Designing a minibinder for an Actinomycetota protein

How can a small helical protein cover a surface that mixes oily side chains with charged ones? It must shield the nonpolar groups from water while giving nearby charges suitable partners. That is the problem posed by this target, an unannotated protein from an Actinomycetota bacterium, or possibly one domain of it.

Target: MTAIAIDYGAVRIGVAREIAGTGMVAPLATVPPAEFESKLNEWIAEYGITEVYVGLPKSLSGAAGKQATVVSVWASELAKKYSSLNWYWVDERLTSVIAGRELSGMGKSTKEQRKIVDAYAAMLILEQAILQRDNEGVASAEIIE

Starting binder, 70 residues: MSEAQKLFREALEAALKALDIDDIDVDDIDFSKFSDSESREFYELYNEFRKQGSLEYFIITFRRFRRRRQ

Predicted structure:
């Protein structure tokens, strides 16, 4: 039984996975949205994915609201298609800022660095989700319909 | 050190050298604080990420795991 977390973007989707038995989370991939379903099918088969946590940027401005709407539509469509998985929202307001800050010492900003930042943000989303699940139970998570 | 911890140490040293990271010193890390299952998982992650050409993922996983234990 393994959870993943998703940091959705229109250009890149960052993904991290839970490693059972250790409490570790690790990056899984950064992929374009067009490739995500193919990769999800592979990950379900390889890791036995049962839970998916999707980061939801809370609307603080017009731009954030448009992004939240886009990710909501995207995740809701996938949740219907993959209804055997349990899909949940996670508040991600601080994760991208933290990821950028923590990775600044790893080198120059590049296209590869952006993929690393996205995967790291997914790790932080997953850590938050696991902590909430372990402390408050999965029923406390907001379900994606 | 256990065999798992030795493999983990070797993986971390190899990843730091490959990425030219100098702000982590393997000799300052007490590997006895990592269980055998944790150490085996880090070793497996190193091999997985090395094959993908994404050793940066190994390092950020390691740094994040240590930070969470503080």
């Amino acid at each position: 039984m393994t959870a993943i977390a998703i940091d959705y973007g229109a250009v890149r989707i960052g993904v991290a996975r839970e490693i059972a038995g250790t409490g570790m989370v690790a990056p899984l991939a950064t992929v374009p949205p067009a490739e995500f379903e193919s990769k999800l099918n592979e990950w379900i088969a390889e890791y036995g994915i049962t839970e998916v946590y999707v980061g939801l940027p809370k609307s603080l401005s017009g731009a954030a609201g448009k992004q939240a709407t886009v990710v909501s539509v995207w995740a809701s469509e996938l949740a219907k298609k993959y209804s055997s998985l349990n899909w949940y929202w996670v508040d991600e307001r601080l994760t991208s800022v933290i990821a950028g800050r923590e990775l600044s010492g790893m080198g120059k900003s590049t296209k590869e660095q952006r993929k690393i930042v996205d995967a790291y943000a997914a790790m932080l989303i997953l850590e938050q989700a696991i902590l909430q699940r372990d402390n408050e139970g999965v029923a406390s998570a907001e379900i994606i319909e | 050190m256990s065999e798992a911890q030795k493999l983990f140490r070797e993986a971390l040293e190899a990843a730091l050298k490959a990425l030219d990271i100098d702000d982590i010193d393997v000799d300052d890390i007490d590997f006895s604080k990592f269980s055998d299952s944790e150490s085996r998982e880090f070793y497996e992650l190193y091999n997985e990420f090395r094959k993908q050409g994404s050793l940066e993922y190994f390092i950020i996983t390691f740094r994040r795991f240590r930070r969470r234990r503080q």

The site spans a strand-and-loop segment of the target, from Arg17 to Pro27, and a helical region including Glu102, Tyr120 and Glu127. The binder meets it with its second and third helices. All structures and outcomes here are computed, and none is measured in a laboratory. Every edit is to the binder, and each variant is compared with the working design, initially the starting sequence.

1. Problem: Would you keep or drop Ile60Gly/Arg67Tyr? Solution: Drop it; predicted binding suffers greatly. On helix 3, Ile60 lies against target Pro27, Leu103, Met106, Ile116, Tyr120 and Met123, while Arg67 forms a salt bridge with target Glu102. The variant cannot be placed reliably. Glycine offers no side chain to that nonpolar patch and tyrosine no positive charge, so either could be responsible.

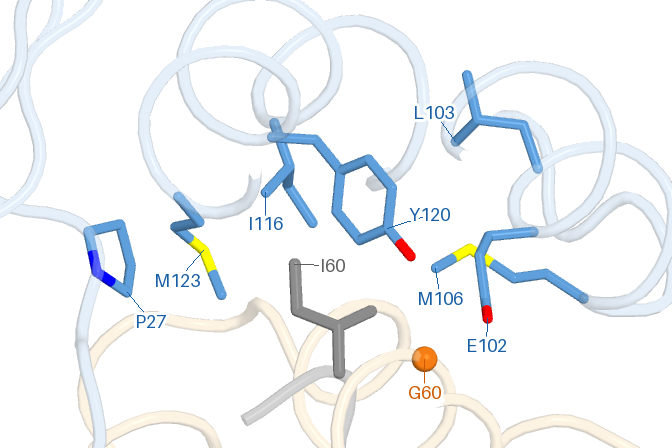
Ile60Gly near target Tyr120 and Met123, with the old side chain gray, the new one orange and target residues blue. In every panel, a dashed line is a polar contact in that particular model; the text counts only contacts that most of the models share.

2. Problem: Would Leu45Ala/Tyr57Lys outcompete the working design? Solution: No, it is predicted to lose badly. Leu45, on helix 2, covers target Ile19 and Ala26; Tyr57, on helix 3, meets target Pro27, Ile116 and Ala119. No dependable complex emerges. Alanine may be too short to replace leucine, though lysine's share is unknown.

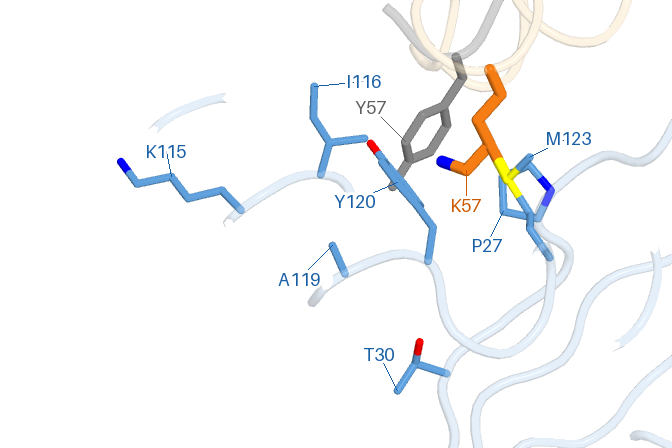
Tyr57Lys near target Pro27, Ile116 and Ala119.

3. Problem: Would Glu56Tyr/Arg68Tyr make the complex more or less stable? Solution: Much less stable, by prediction. Tyr56 retains glutamate's contacts with target Met106 and Ile116. Tyr68, however, gives up arginine's hydrogen bond to the target Gly23 backbone and its contact with target Glu127. Binder Ile60 and Arg67 also lose some packing. Removing Arg68 is the likelier cause.

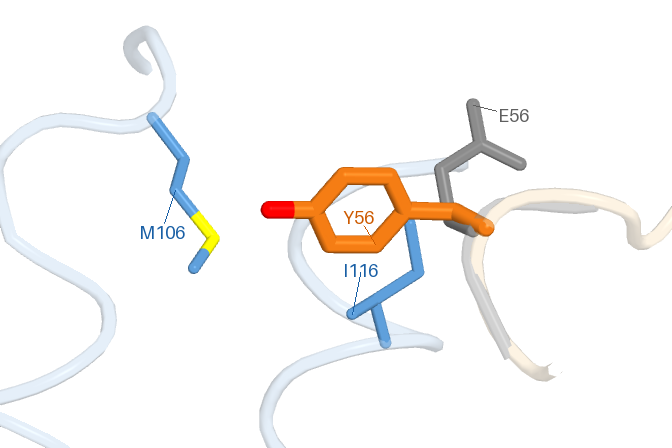
Glu56Tyr beside target Met106 and Ile116.

4. Problem: Classify the effect of Glu41Gln/Tyr57Glu on binding. Solution: Decreased, in the model. Gln41, on helix 2, still touches target Ile19 and Met24 and adds hydrogen bonds to target Thr22 and the Ala20 backbone. Glu57 retains only target Pro27. Binder Phe49 gains contact with that proline as Ile60 loses it, and Leu45 leaves target Ala26. These mixed changes identify no clear cause.

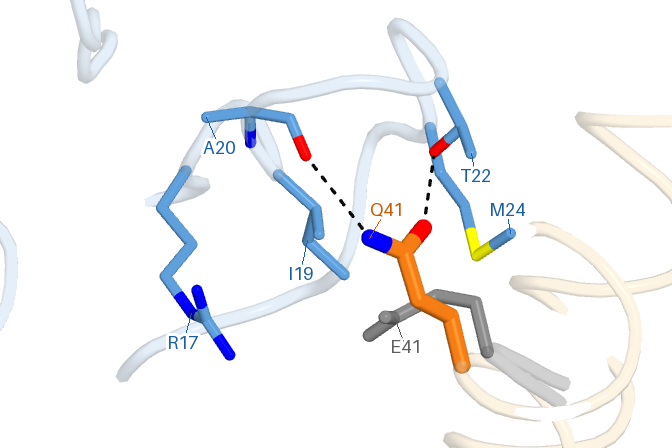
Glu41Gln near target Ile19, Ala20, Thr22 and Met24.

5. Problem: Identify the impact of Ser37Lys/Tyr57Asp on binding strength. Solution: Predicted strength increases. Ser37, on helix 2, only grazes target Thr22, whereas the longer lysine rests on both Gly21 and Thr22 of that loop. Asp57 retains only target Pro27, so tyrosine's wider contacts appear dispensable. Binder Glu38 and Phe49 gain contacts with target Met24 and Pro27 respectively, and Arg64 hydrogen-bonds to target Tyr120, although Ile60 and Arg64 shed some packing. Neither edit can be credited alone, and both enter the working design.

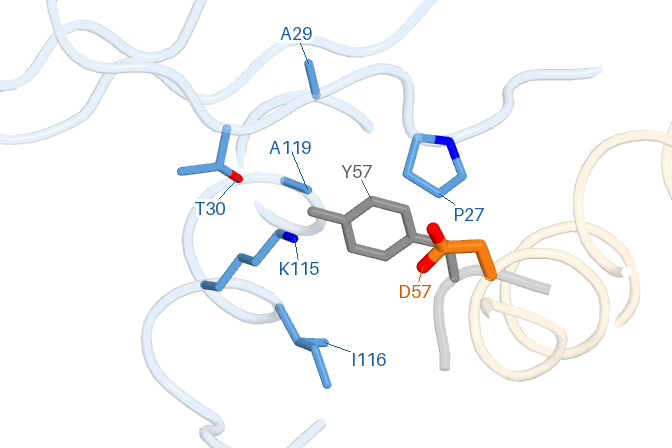
Tyr57Asp near target Pro27, Ile116 and Ala119.

6. Problem: Describe the predicted binding consequence of Glu38Asp/Arg67Gln. Solution: Decline. The shorter Asp38 only brushes target Met24, where glutamate lay against it, and neutral Gln67 cannot maintain the salt bridge to target Glu102. Binder Phe49 also leaves target Pro27. Both reach and charge plausibly matter.

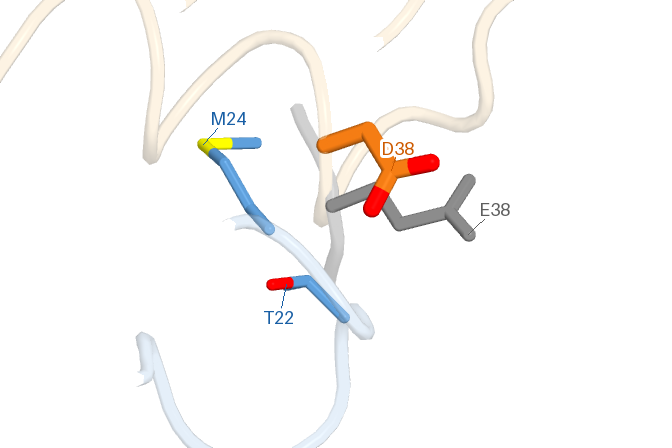
Glu38Asp beside target Thr22 and Met24.

7. Problem: Would you keep or drop Phe49Trp/Asp57Ile? Solution: Drop it; modelled binding falls sharply. Trp49 holds target Pro27 but trades Ala26 for Ala119, while Ile57 adds target Ile116. The binder shifts, gaining a salt bridge from Glu41 to target Arg17, among other contacts, but losing its packing on target Gly21 through Lys37, Met24 through Glu38 and Ile19 through Leu45. The added bulk may unseat helix 2.

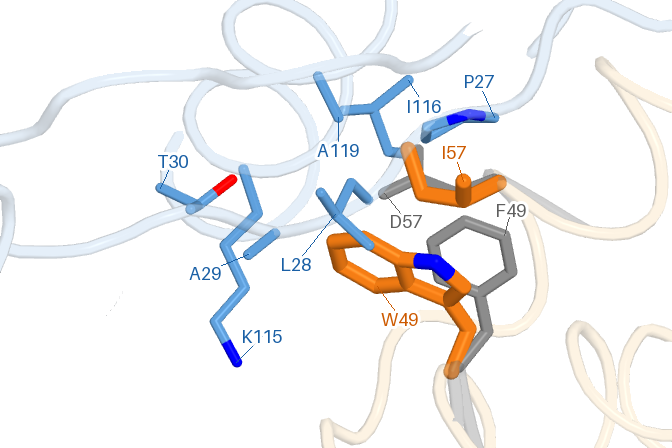
Phe49Trp/Asp57Ile near target Pro27, Ile116 and Ala119, with the old binder overlaid on the new pose.

8. Problem: Would Leu45Trp/Phe65Tyr outcompete the working design? Solution: No, it is expected to fall far behind. Leu45 sits on target Ile19 and Phe65, on helix 3, on target Met24. The variant finds no convincing binding position. Tryptophan may crowd the strand, or tyrosine's hydroxyl may be unwelcome beside methionine.

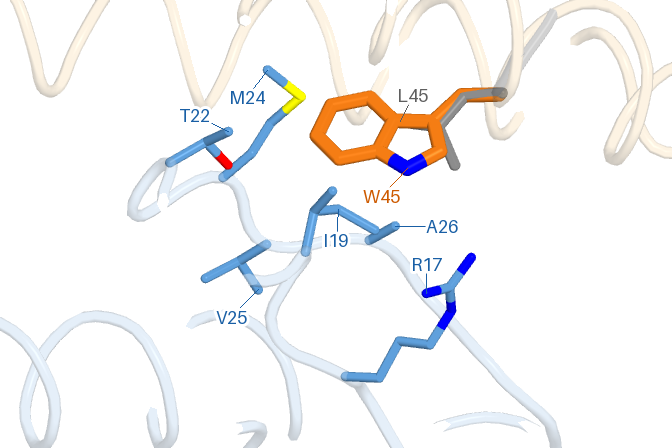
Leu45Trp near target Ile19, Met24 and Ala26, overlaid on the earlier design's pose.

9. Problem: Would Glu41Tyr/Arg64Val make the complex more or less stable? Solution: Far less stable, as computed. Glu41 lies on target Ile19 and Met24. Arg64, on helix 3, forms salt bridges with target Glu102 and Glu127 and hydrogen-bonds to Tyr120. The variant's placement is uncertain. Valine can supply none of these polar interactions, making it the stronger suspect.

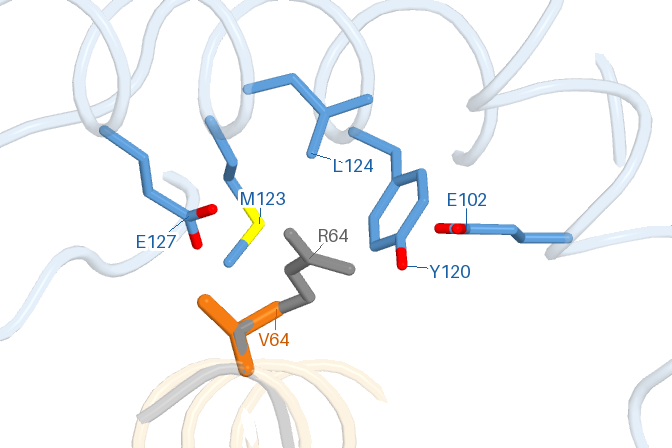
Arg64Val near target Glu102, Tyr120 and Glu127, overlaid on the earlier design's pose.

10. Problem: Classify the effect of Leu45Phe/Arg68His on binding. Solution: Greatly decreased, by prediction, with no trustworthy arrangement of the complex. Phenylalanine may fit target Ile19 less well than leucine. Histidine, shorter than arginine and mostly neutral, seems poorly suited to reaching target Gly23 and Glu127.

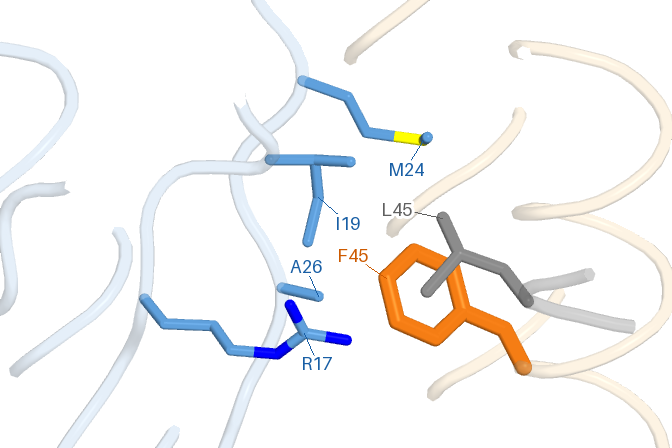
Leu45Phe near target Ile19, Met24 and Ala26.

11. Problem: Identify the impact of Ile60Val/Arg67Lys on binding strength. Solution: Computed strength increases. Val60 preserves isoleucine's contacts with target Tyr120 and Met123 and adds Val117, while Lys67 preserves the salt bridge to target Glu102. The smaller nonpolar side chain may settle more snugly, but lysine could also contribute. Both edits join the working design.

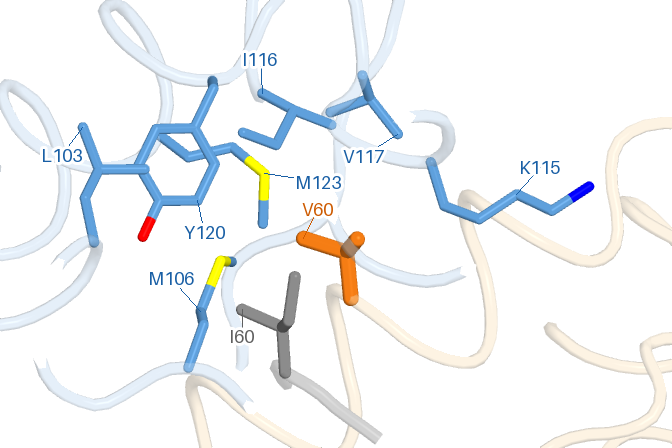
Ile60Val near target Val117, Tyr120 and Met123.

12. Problem: Describe the predicted binding consequence of Asp23Asn/Glu48Asp. Solution: Decline. In a binder loop, Asn23 skims target Met106 and Gly107, where aspartate had no lasting contact. On helix 2, Asp48 loses glutamate's salt bridge to target Arg17. Binder Val60 gains target Met106. Aspartate carries the same charge as glutamate but is probably too short at position 48.

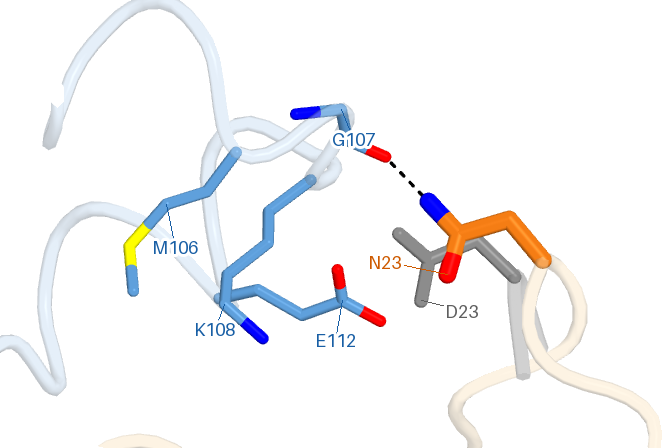
Asp23Asn beside target Met106 and Gly107.

13. Problem: Would you keep or drop Lys37Tyr/Phe65Leu? Solution: Drop it; predicted binding is much weaker. Tyr37 retains lysine's contacts with target Gly21 and Thr22 and adds a hydrogen bond to the Ala20 backbone. Leu65 still touches target Met24. The contacts do not account for the decline.

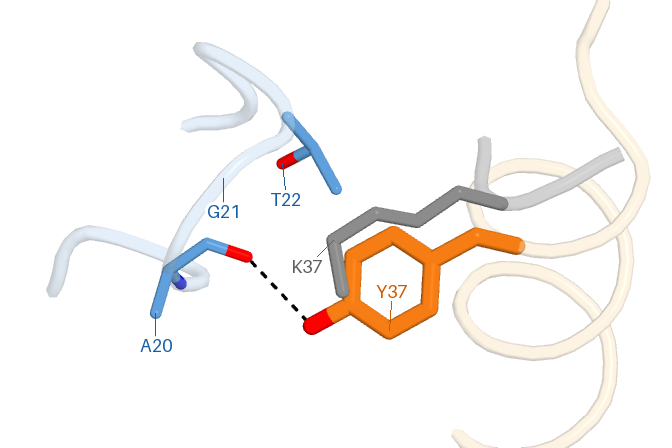
Lys37Tyr beside target Ala20, Gly21 and Thr22.

14. Problem: Would Glu48Pro/Phe65Leu outcompete the working design? Solution: No, it is predicted to lose heavily, and its position on the target is unresolved. Proline cannot pair with target Arg17 and may distort helix 2. Leu65, replacing the ring on target Met24, appears in a second poor variant, though never alone.

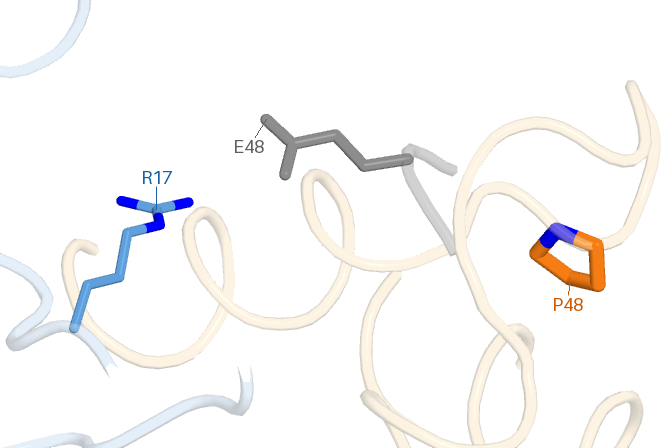
Glu48Pro beside target Arg17, overlaid on the earlier design's pose.

15. Problem: Would Glu48Pro/Arg68Asn make the complex more or less stable? Solution: Much less stable, in the model. Pro48 loses target Arg17. Asn68 hydrogen-bonds to target Glu127 but no longer to the Gly23 backbone. The binder moves: Phe49 leaves target Pro27, and Val60 exchanges target Val117 for that proline. Losing polar anchors on both helices may permit the slide.

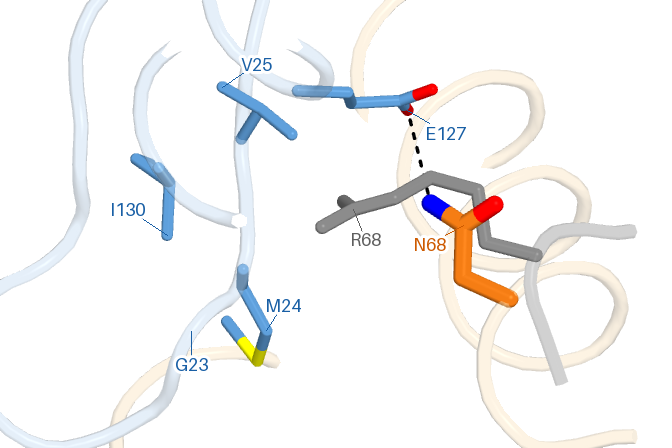
Arg68Asn near target Gly23 and Glu127.

16. Problem: Classify the effect of Glu48Trp/Phe65Asp on binding. Solution: Strongly decreased, as computed, with no credible docking. Tryptophan removes the charge partner of target Arg17, while aspartate puts a charge where phenylalanine covered nonpolar target Met24. Either mismatch could explain the result.

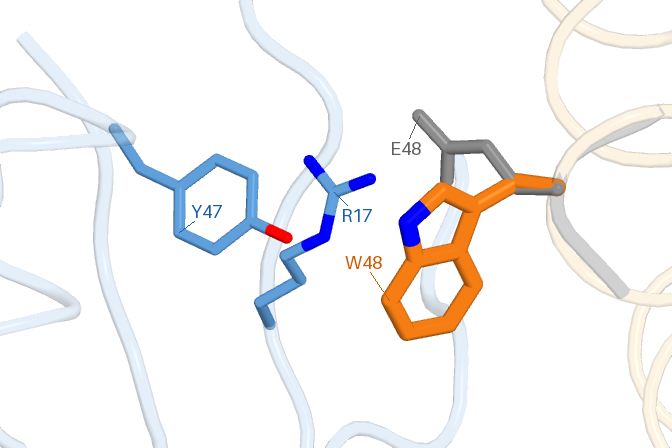
Glu48Trp near target Arg17 and Tyr47, overlaid on the earlier design's pose.

The best design overall is variant 11, carrying Ser37Lys/Tyr57Asp/Ile60Val/Arg67Lys. It is predicted to bind better than the starting binder, with a confidently modelled interface.

Final binder: MSEAQKLFREALEAALKALDIDDIDVDDIDFSKFSDKESREFYELYNEFRKQGSLEDFIVTFRRFRKRRQ

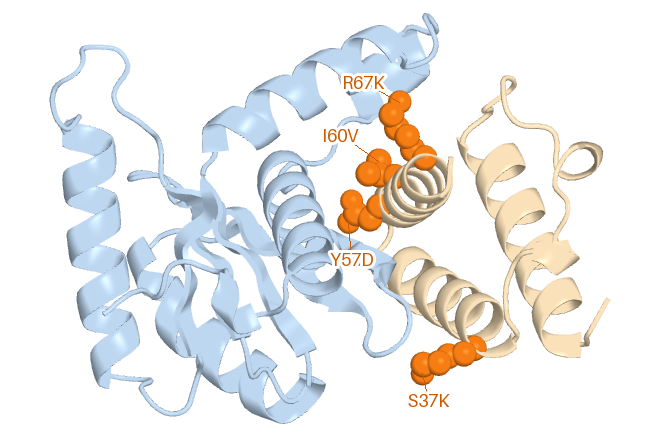
The final complex, with the target pale blue, the binder pale orange and side chains that differ from the start as orange spheres.

What does this target want from a binder? Because the edits come in pairs, individual preferences remain inferences. The predictions favor well-fitted nonpolar side chains: binder Leu45 on target Ile19 and Ala26, Phe49 on Pro27, Phe42 and Phe65 on Met24, and Val60 against Val117, Tyr120 and Met123. Along the target's strand and loop, they favor the reach of binder Lys37, Glu38 and Glu41, while a small aspartate serves at binder position 57.

Around this packing, they favor long, complementary charges: binder Glu48 for target Arg17, Arg64 for Glu102 and Glu127, Lys67 for Glu102, and Arg68 for Glu127 and the Gly23 backbone. They disfavor variants that remove these charges, shorten Glu38 or Glu48, put glycine or proline into the contacting helices, replace Leu45 or Phe65, or add aromatic bulk at the interface.